# A nanobody against the rRNA methyltransferase RlmH

The target is RlmH from Acidobacteriaceae, an enzyme that methylates a pseudouridine in the RNA of the large ribosomal subunit. The site combines a strand edge with a neighbouring helical surface rich in hydrophobic residues. Every structure and outcome here reflects how a predictive model sees the interface, and none comes from an experiment.

Target sequence: MNRQAGRTPAYAILLDSRGKEYSSEEFAGQIGRLRDEGTQRLVLAVGPADGWSPEARQRADLLLSLGRMTLPHQLARVVLAEQVYRAFTILAGHPYHSGH

Starting nanobody: QVQLQESGGGLVQAGGSLRLSCAVSGSSFIILAMGWYRQAPGKQREFVASISSDGGTYYRDSVKGRFTISRDNAKNTVYLQMNSLKPEDTAVYYCNAIVMYLGEGIEIERYWGQGTQVTVSS

Predicted starting complex, target first:
């Protein structure tokens, strides 16, 4: 019997113009890997108006870009939520613990 | 906070059927996916079935054709209809939910129920 006494740390994805760009399928692949590895919490942060500090970028688990165009904070958040939702619809086709 | 409540477990003869339910309660979240895992004594927890928010369903190969996952969106409840049960299906069945919280950023969390025992006698 496994007991967990405390909260699992979050995997942190920061939205940053210098981050990696993904197709929707590639992003779903990243989410699926985290799920299959047992990740309990995932946080995706849009960030302050002036951008992330170098220290914050260094501490992040993944830097993500939604492309080269500038998006206002609220719209970026909506786009990110849509892509997370879409990732789980795409993942609906990937078997859990199928060896990859 | 999210809470998962499983029900429907029990003892059944091989070849029989059971229907598990898992109700999700709480506020201020979006359900991205729900599913069932199971764990037999001395074994690792294994995936059984899942259903995504758009209705896509997926099954472990050994249960495909025998188990059916479904969802009642109005009640935030997922069901697992288990037919043609075999002794190897004996396990504690855990409901799982993956939810999204919308705030300053986006937070995705996994939640587990307490489990419900399913025992299939030969």
């Amino acid at each position: 019997m496994n007991r967990q006494a405390g909260r699992t740390p979050a995997y942190a994805i920061l939205l940053d113009s210098r981050g990696k760009e993904y197709s929707s399928e590639e992003f779903a692949g990243q989410i699926g890997r985290l799920r299959d590895e047992g990740t309990q919490r995932l946080v995706l942060a849009v960030g302050p108006a002036d951008g992330w500090s170098p220290e914050a970028r260094q501490r992040a688990d993944l830097l993500l870009s939604l492309g080269r165009m500038t998006l206002p904070h609220q719209l970026a958040r909506v786009v990110l939520a849509e892509q997370v939702y879409r990732a789980f619809t795409i993942l609906a086709g990937h078997p859990y613990h199928s060896g990859h | 906070q999210v809470q998962l409540q499983e029900s429907g477990g029990g003892l059944v003869q091989a070849g029989g059927s059971l229907r598990l339910s898992c109700a999700v309660s709480g506020s201020s979240f979006i359900i991205l996916a729900m599913g069932w895992y199971r764990q037999a004594p001395g074994k690792q927890r294994e995936f059984v079935a899942s259903i995504s928010s758009d209705g896509g369903t997926y099954y472990r190969d050994s249960v495909k054709g025998r188990f059916t996952i479904s969802r009642d969106n109005a009640k935030n409840t997922v069901y697992l209809q288990m037919n043609s049960l075999k002794p190897e299906d004996t396990a504690v069945y855990y409901c799982n939910a993956i939810v999204m919280y919308l705030g300053e950023g986006i937070e995705i969390e996994r939640y587990w129920g307490q489990g419900t025992q399913v025992t299939v006698s030969s």

Numbering runs sequentially along each chain, without an antibody scheme. The nanobody's CDR3 pairs with the target strand at L42 and L44, while CDR1 and CDR2 face the target helix bearing Y85, F88 and T89. All mutations are in the binder, and each trial is compared with the parent, the best design up to that point.

## The CDR3 strand and the CDR2 rim

Trial 1, Y58W+E109R, is predicted to be harmless. In CDR2, tryptophan trades a faint touch on target A92 for packing on P95. In CDR3, R109 still lies against target R41 despite their like charges, which suggests that position 109 does not need an acid. The parent is unchanged.

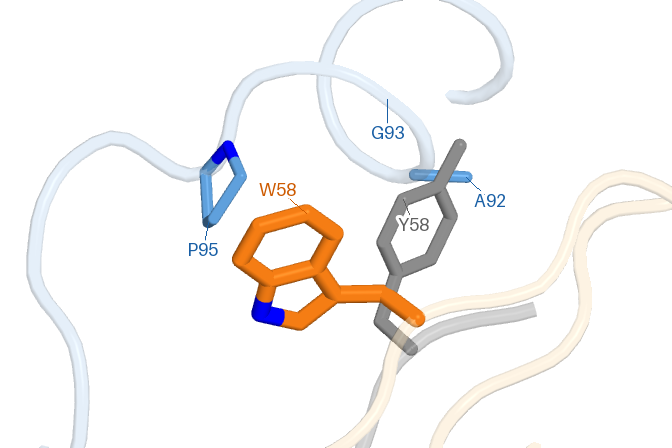
Y58W near target A92, G93 and P95, with the old side chain gray, the new one orange and target residues blue. Dashes in these pictures mark polar contacts in a single prediction; only those that persist from model to model count as bonds in the text.

Trial 2, I106R+E107V, comes out far behind in the prediction. Binder I106 fills a hydrophobic patch of target L44, L80 and A81. Arginine keeps the backbone hydrogen bond to L44 but leaves L80 and brings a positive charge near target R77. Valine forfeits the salt bridge to target R41, and the pose shifts. Either mutation could be responsible.

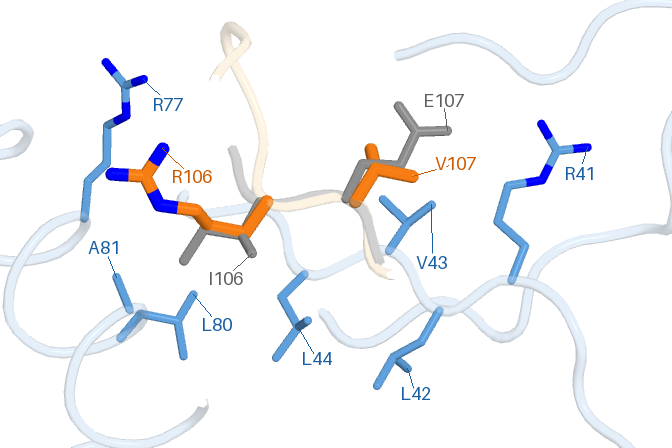
I106R+E107V with target R41, V43, L44, R77, L80 and A81.

With trial 3, S52M+R110Y, the prediction stays about level. Methionine reaches target Y85, F88 and T89. Tyrosine loses the arginine's hydrogen bond to the target R35 backbone but packs on R35, T39 and F88. The binder shifts and sheds other helix contacts, perhaps cancelling those gains, and the parent stays.

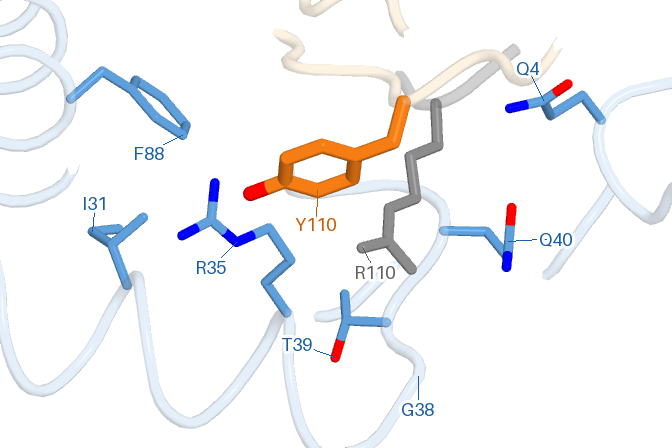
R110Y among target R35, T39, Q40 and F88.

## The helical face and its edges

Trial 4, L32R+A33V+L102V, is predicted to be harmful. In CDR1, L32 rests on target Y85 and F88, whereas arginine holds only Y85. V33 picks up F88, and position 102 remains marginal. Binder S53 also loses its hydrogen bond to Y85. A charge on this aromatic surface is a plausible cause.

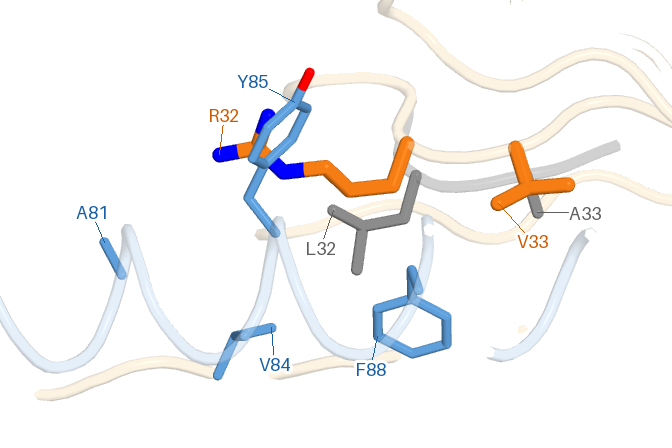
L32R+A33V facing target A81, V84, Y85 and F88.

In trial 5, G103Y+I106Y falls far behind in the prediction. Y103 lacks the glycine's backbone hydrogen bond to target R77. Y106 retains the hydrophobic patch and bonds to the R77 backbone, but binder M100 comes off target A81 and I98 off target R35. The large rings may displace the loop.

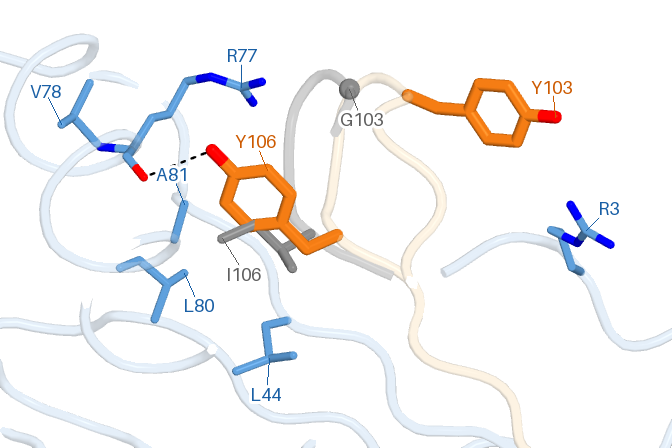
G103Y+I106Y beside target L44, R77, L80 and A81.

Trial 6, D54N+L102I+E109G, makes no real difference to the prediction and is not kept. N54 loosens from target T89, I102 settles on target A81, and G109 gives up packing on target R41. Even having no side chain at 109 appears tolerable.

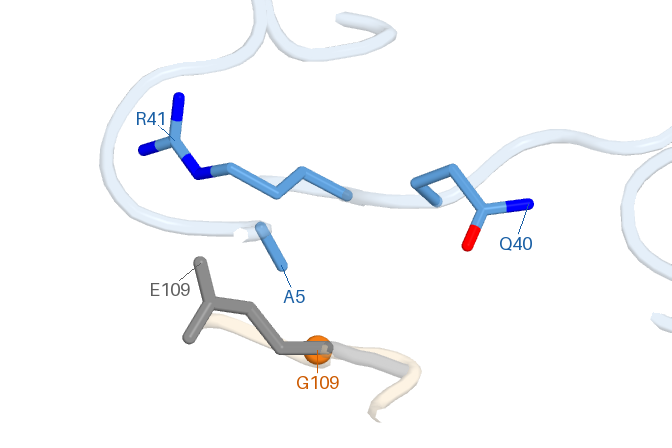
E109G near target Q40 and R41.

Trial 7, L32F+Y58A, is predicted to be very harmful. F32 adds target V84 to the leucine's contacts, and A58 packs on target A92. However, binder M100 loses V84, and D54 and I98 lose target T89 and R35 respectively. The phenyl ring may crowd its neighbours, though the alanine's share is unknown.

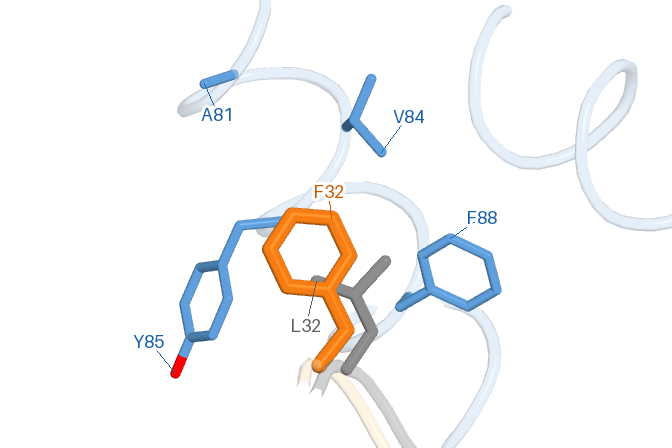
L32F against target A81, V84, Y85 and F88.

Trial 8, S53Y+R110L, comes out behind in the prediction. Y53 still packs on target Y85 but lacks the serine's hydrogen bond. L110 keeps the backbone pairing with target Q40, yet its hydrocarbon side chain cannot bond to the R35 backbone. Both mutations replace a directional polar contact with packing alone.

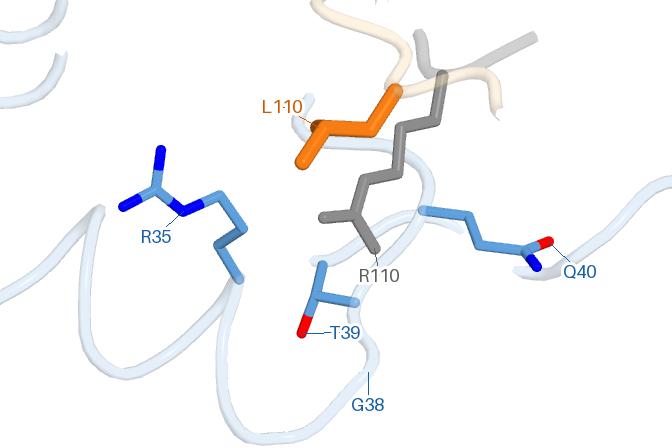
R110L with target R35, G38, T39 and Q40.

## The helix end and the F88 patch

Trial 9, S50V+D54S+Y58G, is predicted to be helpful and becomes the parent. Valine packs on target A92 where serine touched Y96. S54 hydrogen-bonds to target T89, which aspartate only leaned on, and G58 forms a backbone hydrogen bond with A92. Together these mutations may let CDR2 sit closer to the end of the helix.

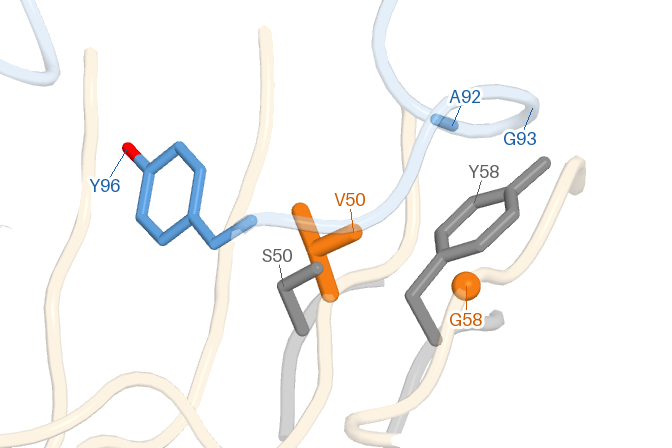
S50V+Y58G near target A92, G93 and Y96.

Trial 10, L32K+S52D, lands far behind in the prediction. In the parent, L32 covers target V84, Y85 and F88, while S52 grazes F88, T89 and A92. The variant cannot be placed reliably, so its contacts are unknown. Charged groups would be costly to bury on this largely nonpolar face, which may be why.

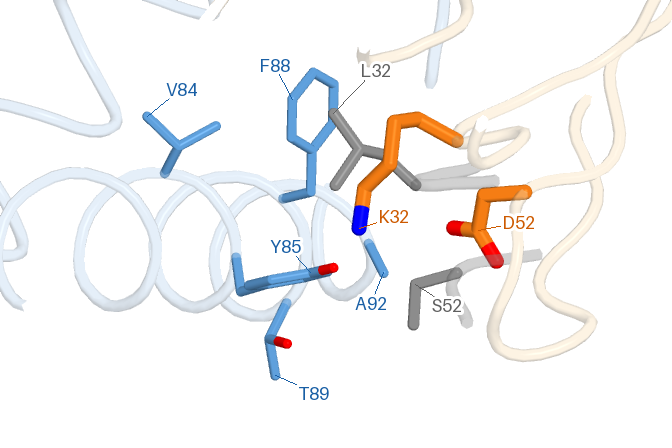
The L32K+S52D positions with target V84, Y85, F88, T89 and A92.

Trial 11, G56R+I108V, comes out ahead in the prediction and is carried forward. Where glycine hardly reached the target, the long arginine lies across T89, A92 and G93. V108 keeps its backbone bond and packing with target L42, exchanging L44 and V84 for F88. Binder G58 loses its bond to A92, so that bond appears dispensable.

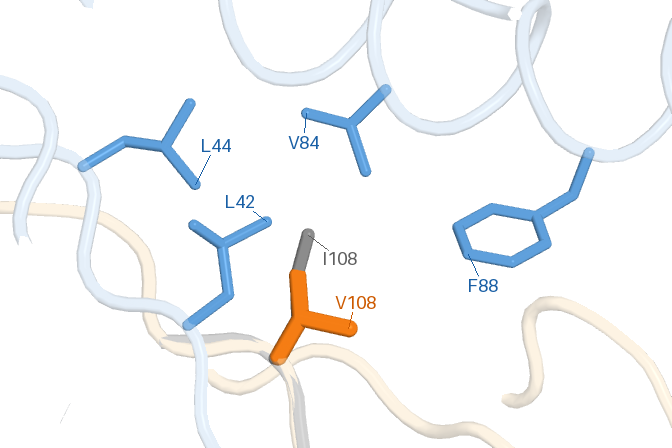
I108V among target L42, L44, V84 and F88.

For trial 12, I106T+V108I+Y111W, the predicted harm is large. The smaller, polar threonine holds target L44 but leaves L80 and A81. I108 regains target L44 and V84, and position 111 has no stable contact before or after. Since earlier parents carried I108, threonine is the leading suspect.

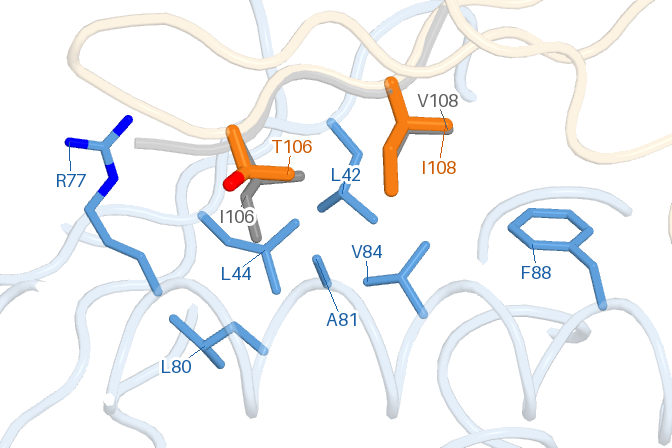
I106T+V108I with target L42, L44, L80, A81, V84 and F88.

Trial 13, S53G+I98F, is predicted to be helpful and gives the next parent. S53, by now only packing on target Y85, yields to a glycine that hydrogen-bonds to it through the backbone. Binder I30 also reaches Y85. F98 keeps target F88 and adds R35, plausibly because a flat ring suits both aromatic and arginine neighbours.

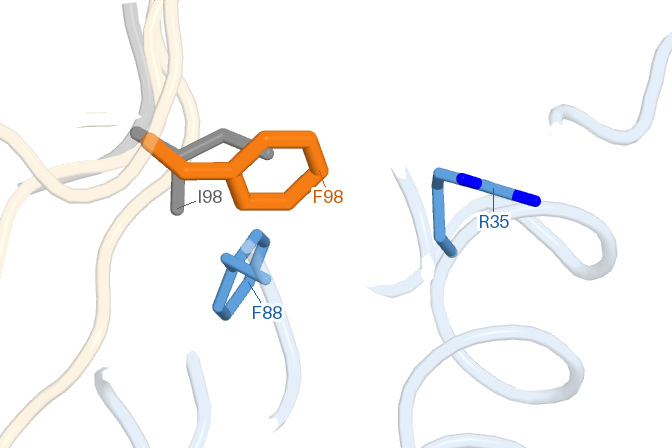
I98F beside target R35 and F88.

## The basic patch and the flanking loops

Trial 14, G103P+E104V+E107D, comes out behind in the prediction. Proline loses the backbone hydrogen bond to target R77, and position 104 stays peripheral. The parent's E107 forms salt bridges with target R7 and R41 and packs on V43, but the shorter aspartate reaches only R41. Both losses could matter.

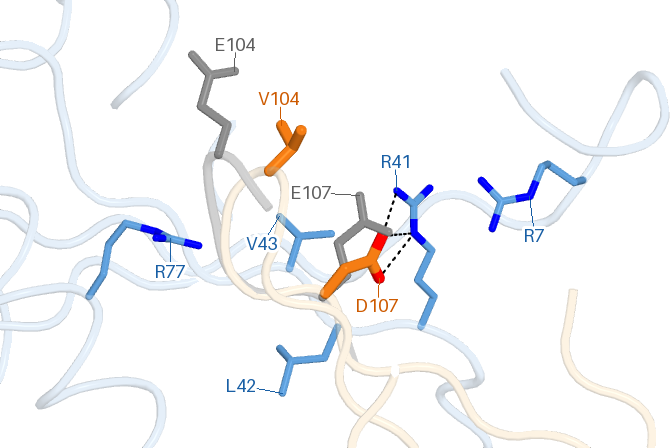
E104V+E107D with target R7, R41, V43 and R77.

Trial 15, L32I+S52L+E107D, is predicted to be strongly harmful. D107 again misses target R7 and V43, and I32 loses target V84. Although L52 packs on target F88, T89 and A92, binder I30 and S54 stop packing on Y85, and A33 leaves F88. Altered side-chain shapes may unsettle the fit along the helix.

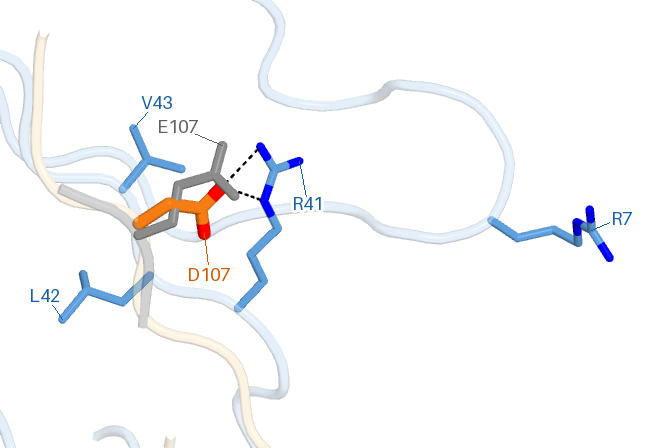
E107D near target R7, R41, L42 and V43.

In trial 16, G58K+R110Y comes out behind in the prediction. Lysine packs on target P95, while binder R56 leaves target G93 and bonds to the T89 backbone. Y110 loses the bond to target R35 without the broad packing it found in trial 3. That may explain the different outcome, although both the parent and the accompanying mutation differ.

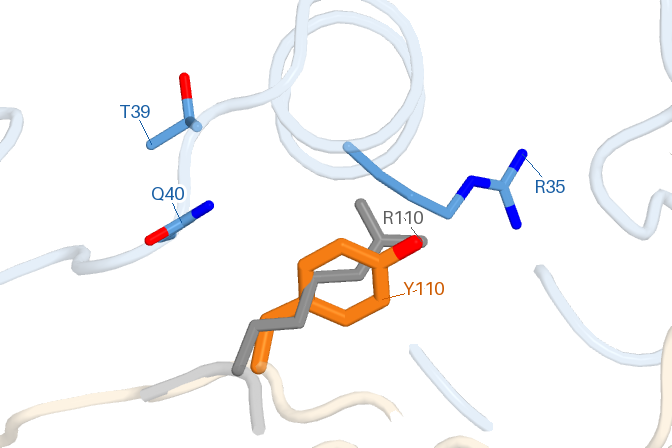
R110Y beside target R35, T39 and Q40.

Trial 17, V50I+Y59F, is predicted to be harmless, leaving the parent in place. Isoleucine packs on target A92 as valine does, and either ring at 59 only brushes target P95. These conservative mutations preserve the contacts.

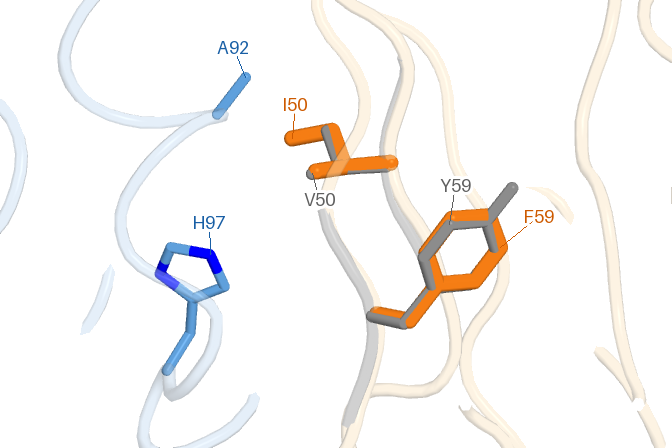
V50I+Y59F with target A92 and H97.

Trial 18, S52D+S54K+I106A, is predicted to be harmful. D52 packs on target T89 and A92, but K54 loses the serine's hydrogen bonds to Y85 and T89. Alanine keeps target L44 yet is too short for R77, L80 and A81. Both the polar and the hydrophobic contacts thin out.

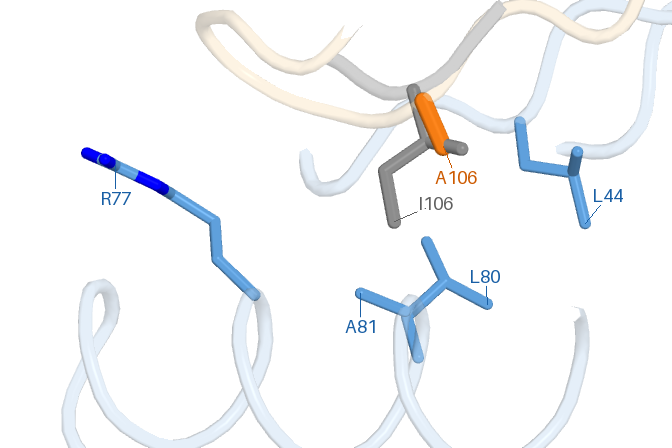
I106A facing target L44, R77, L80 and A81.

## The whole interface

The best design is the one from trial 13, carrying S50V+S53G+D54S+G56R+Y58G+I98F+I108V. It comes out far ahead of the starting nanobody in the prediction, and its interface is modelled with confidence.

Final nanobody: QVQLQESGGGLVQAGGSLRLSCAVSGSSFIILAMGWYRQAPGKQREFVAVISGSGRTGYRDSVKGRFTISRDNAKNTVYLQMNSLKPEDTAVYYCNAFVMYLGEGIEVERYWGQGTQVTVSS

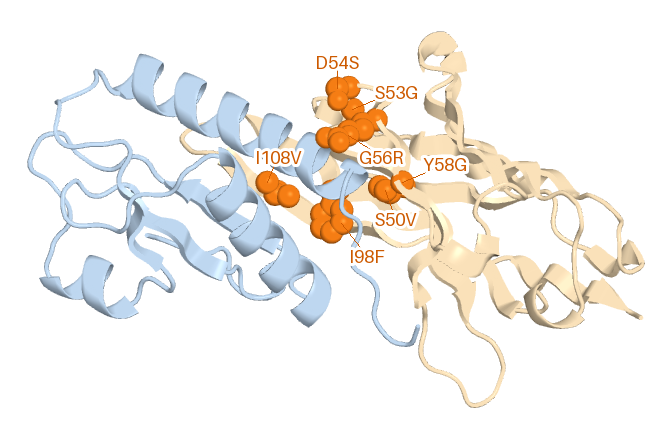
The final complex, with the target pale blue, the binder pale orange and side chains that differ from the start as orange spheres.

Mutations were always made in groups, so preferences at single positions are inferences. The predictions favor a CDR3 whose backbone at 106, 108 and 110 pairs with target L44, L42 and Q40. Binder 106 appears to need a medium, branched hydrophobic side chain against target L80 and A81: every trial replacing its isoleucine falls behind. They also favor glutamate at 107, long enough for target R7 and R41, flexible glycine at 103 beside target R77, and arginine at 110 for the target R35 backbone.

On target V84, Y85 and F88, the predictions favor leucine at binder 32, supported by M100, F98 and V108. Toward target T89 and A92, they favor a compact CDR2, with glycine at 53 and 58, hydrogen-bonding serine at 54, valine or isoleucine at 50, and R56 lying over the helix end. Binder 109 seems permissive.

The changes to avoid, on these predictions, are charge at 32 or 52, a different shape at 32 or 106, and a shortened or neutralized side chain at 107. Added packing is of doubtful value when neighbouring binder residues lose their own contacts in exchange.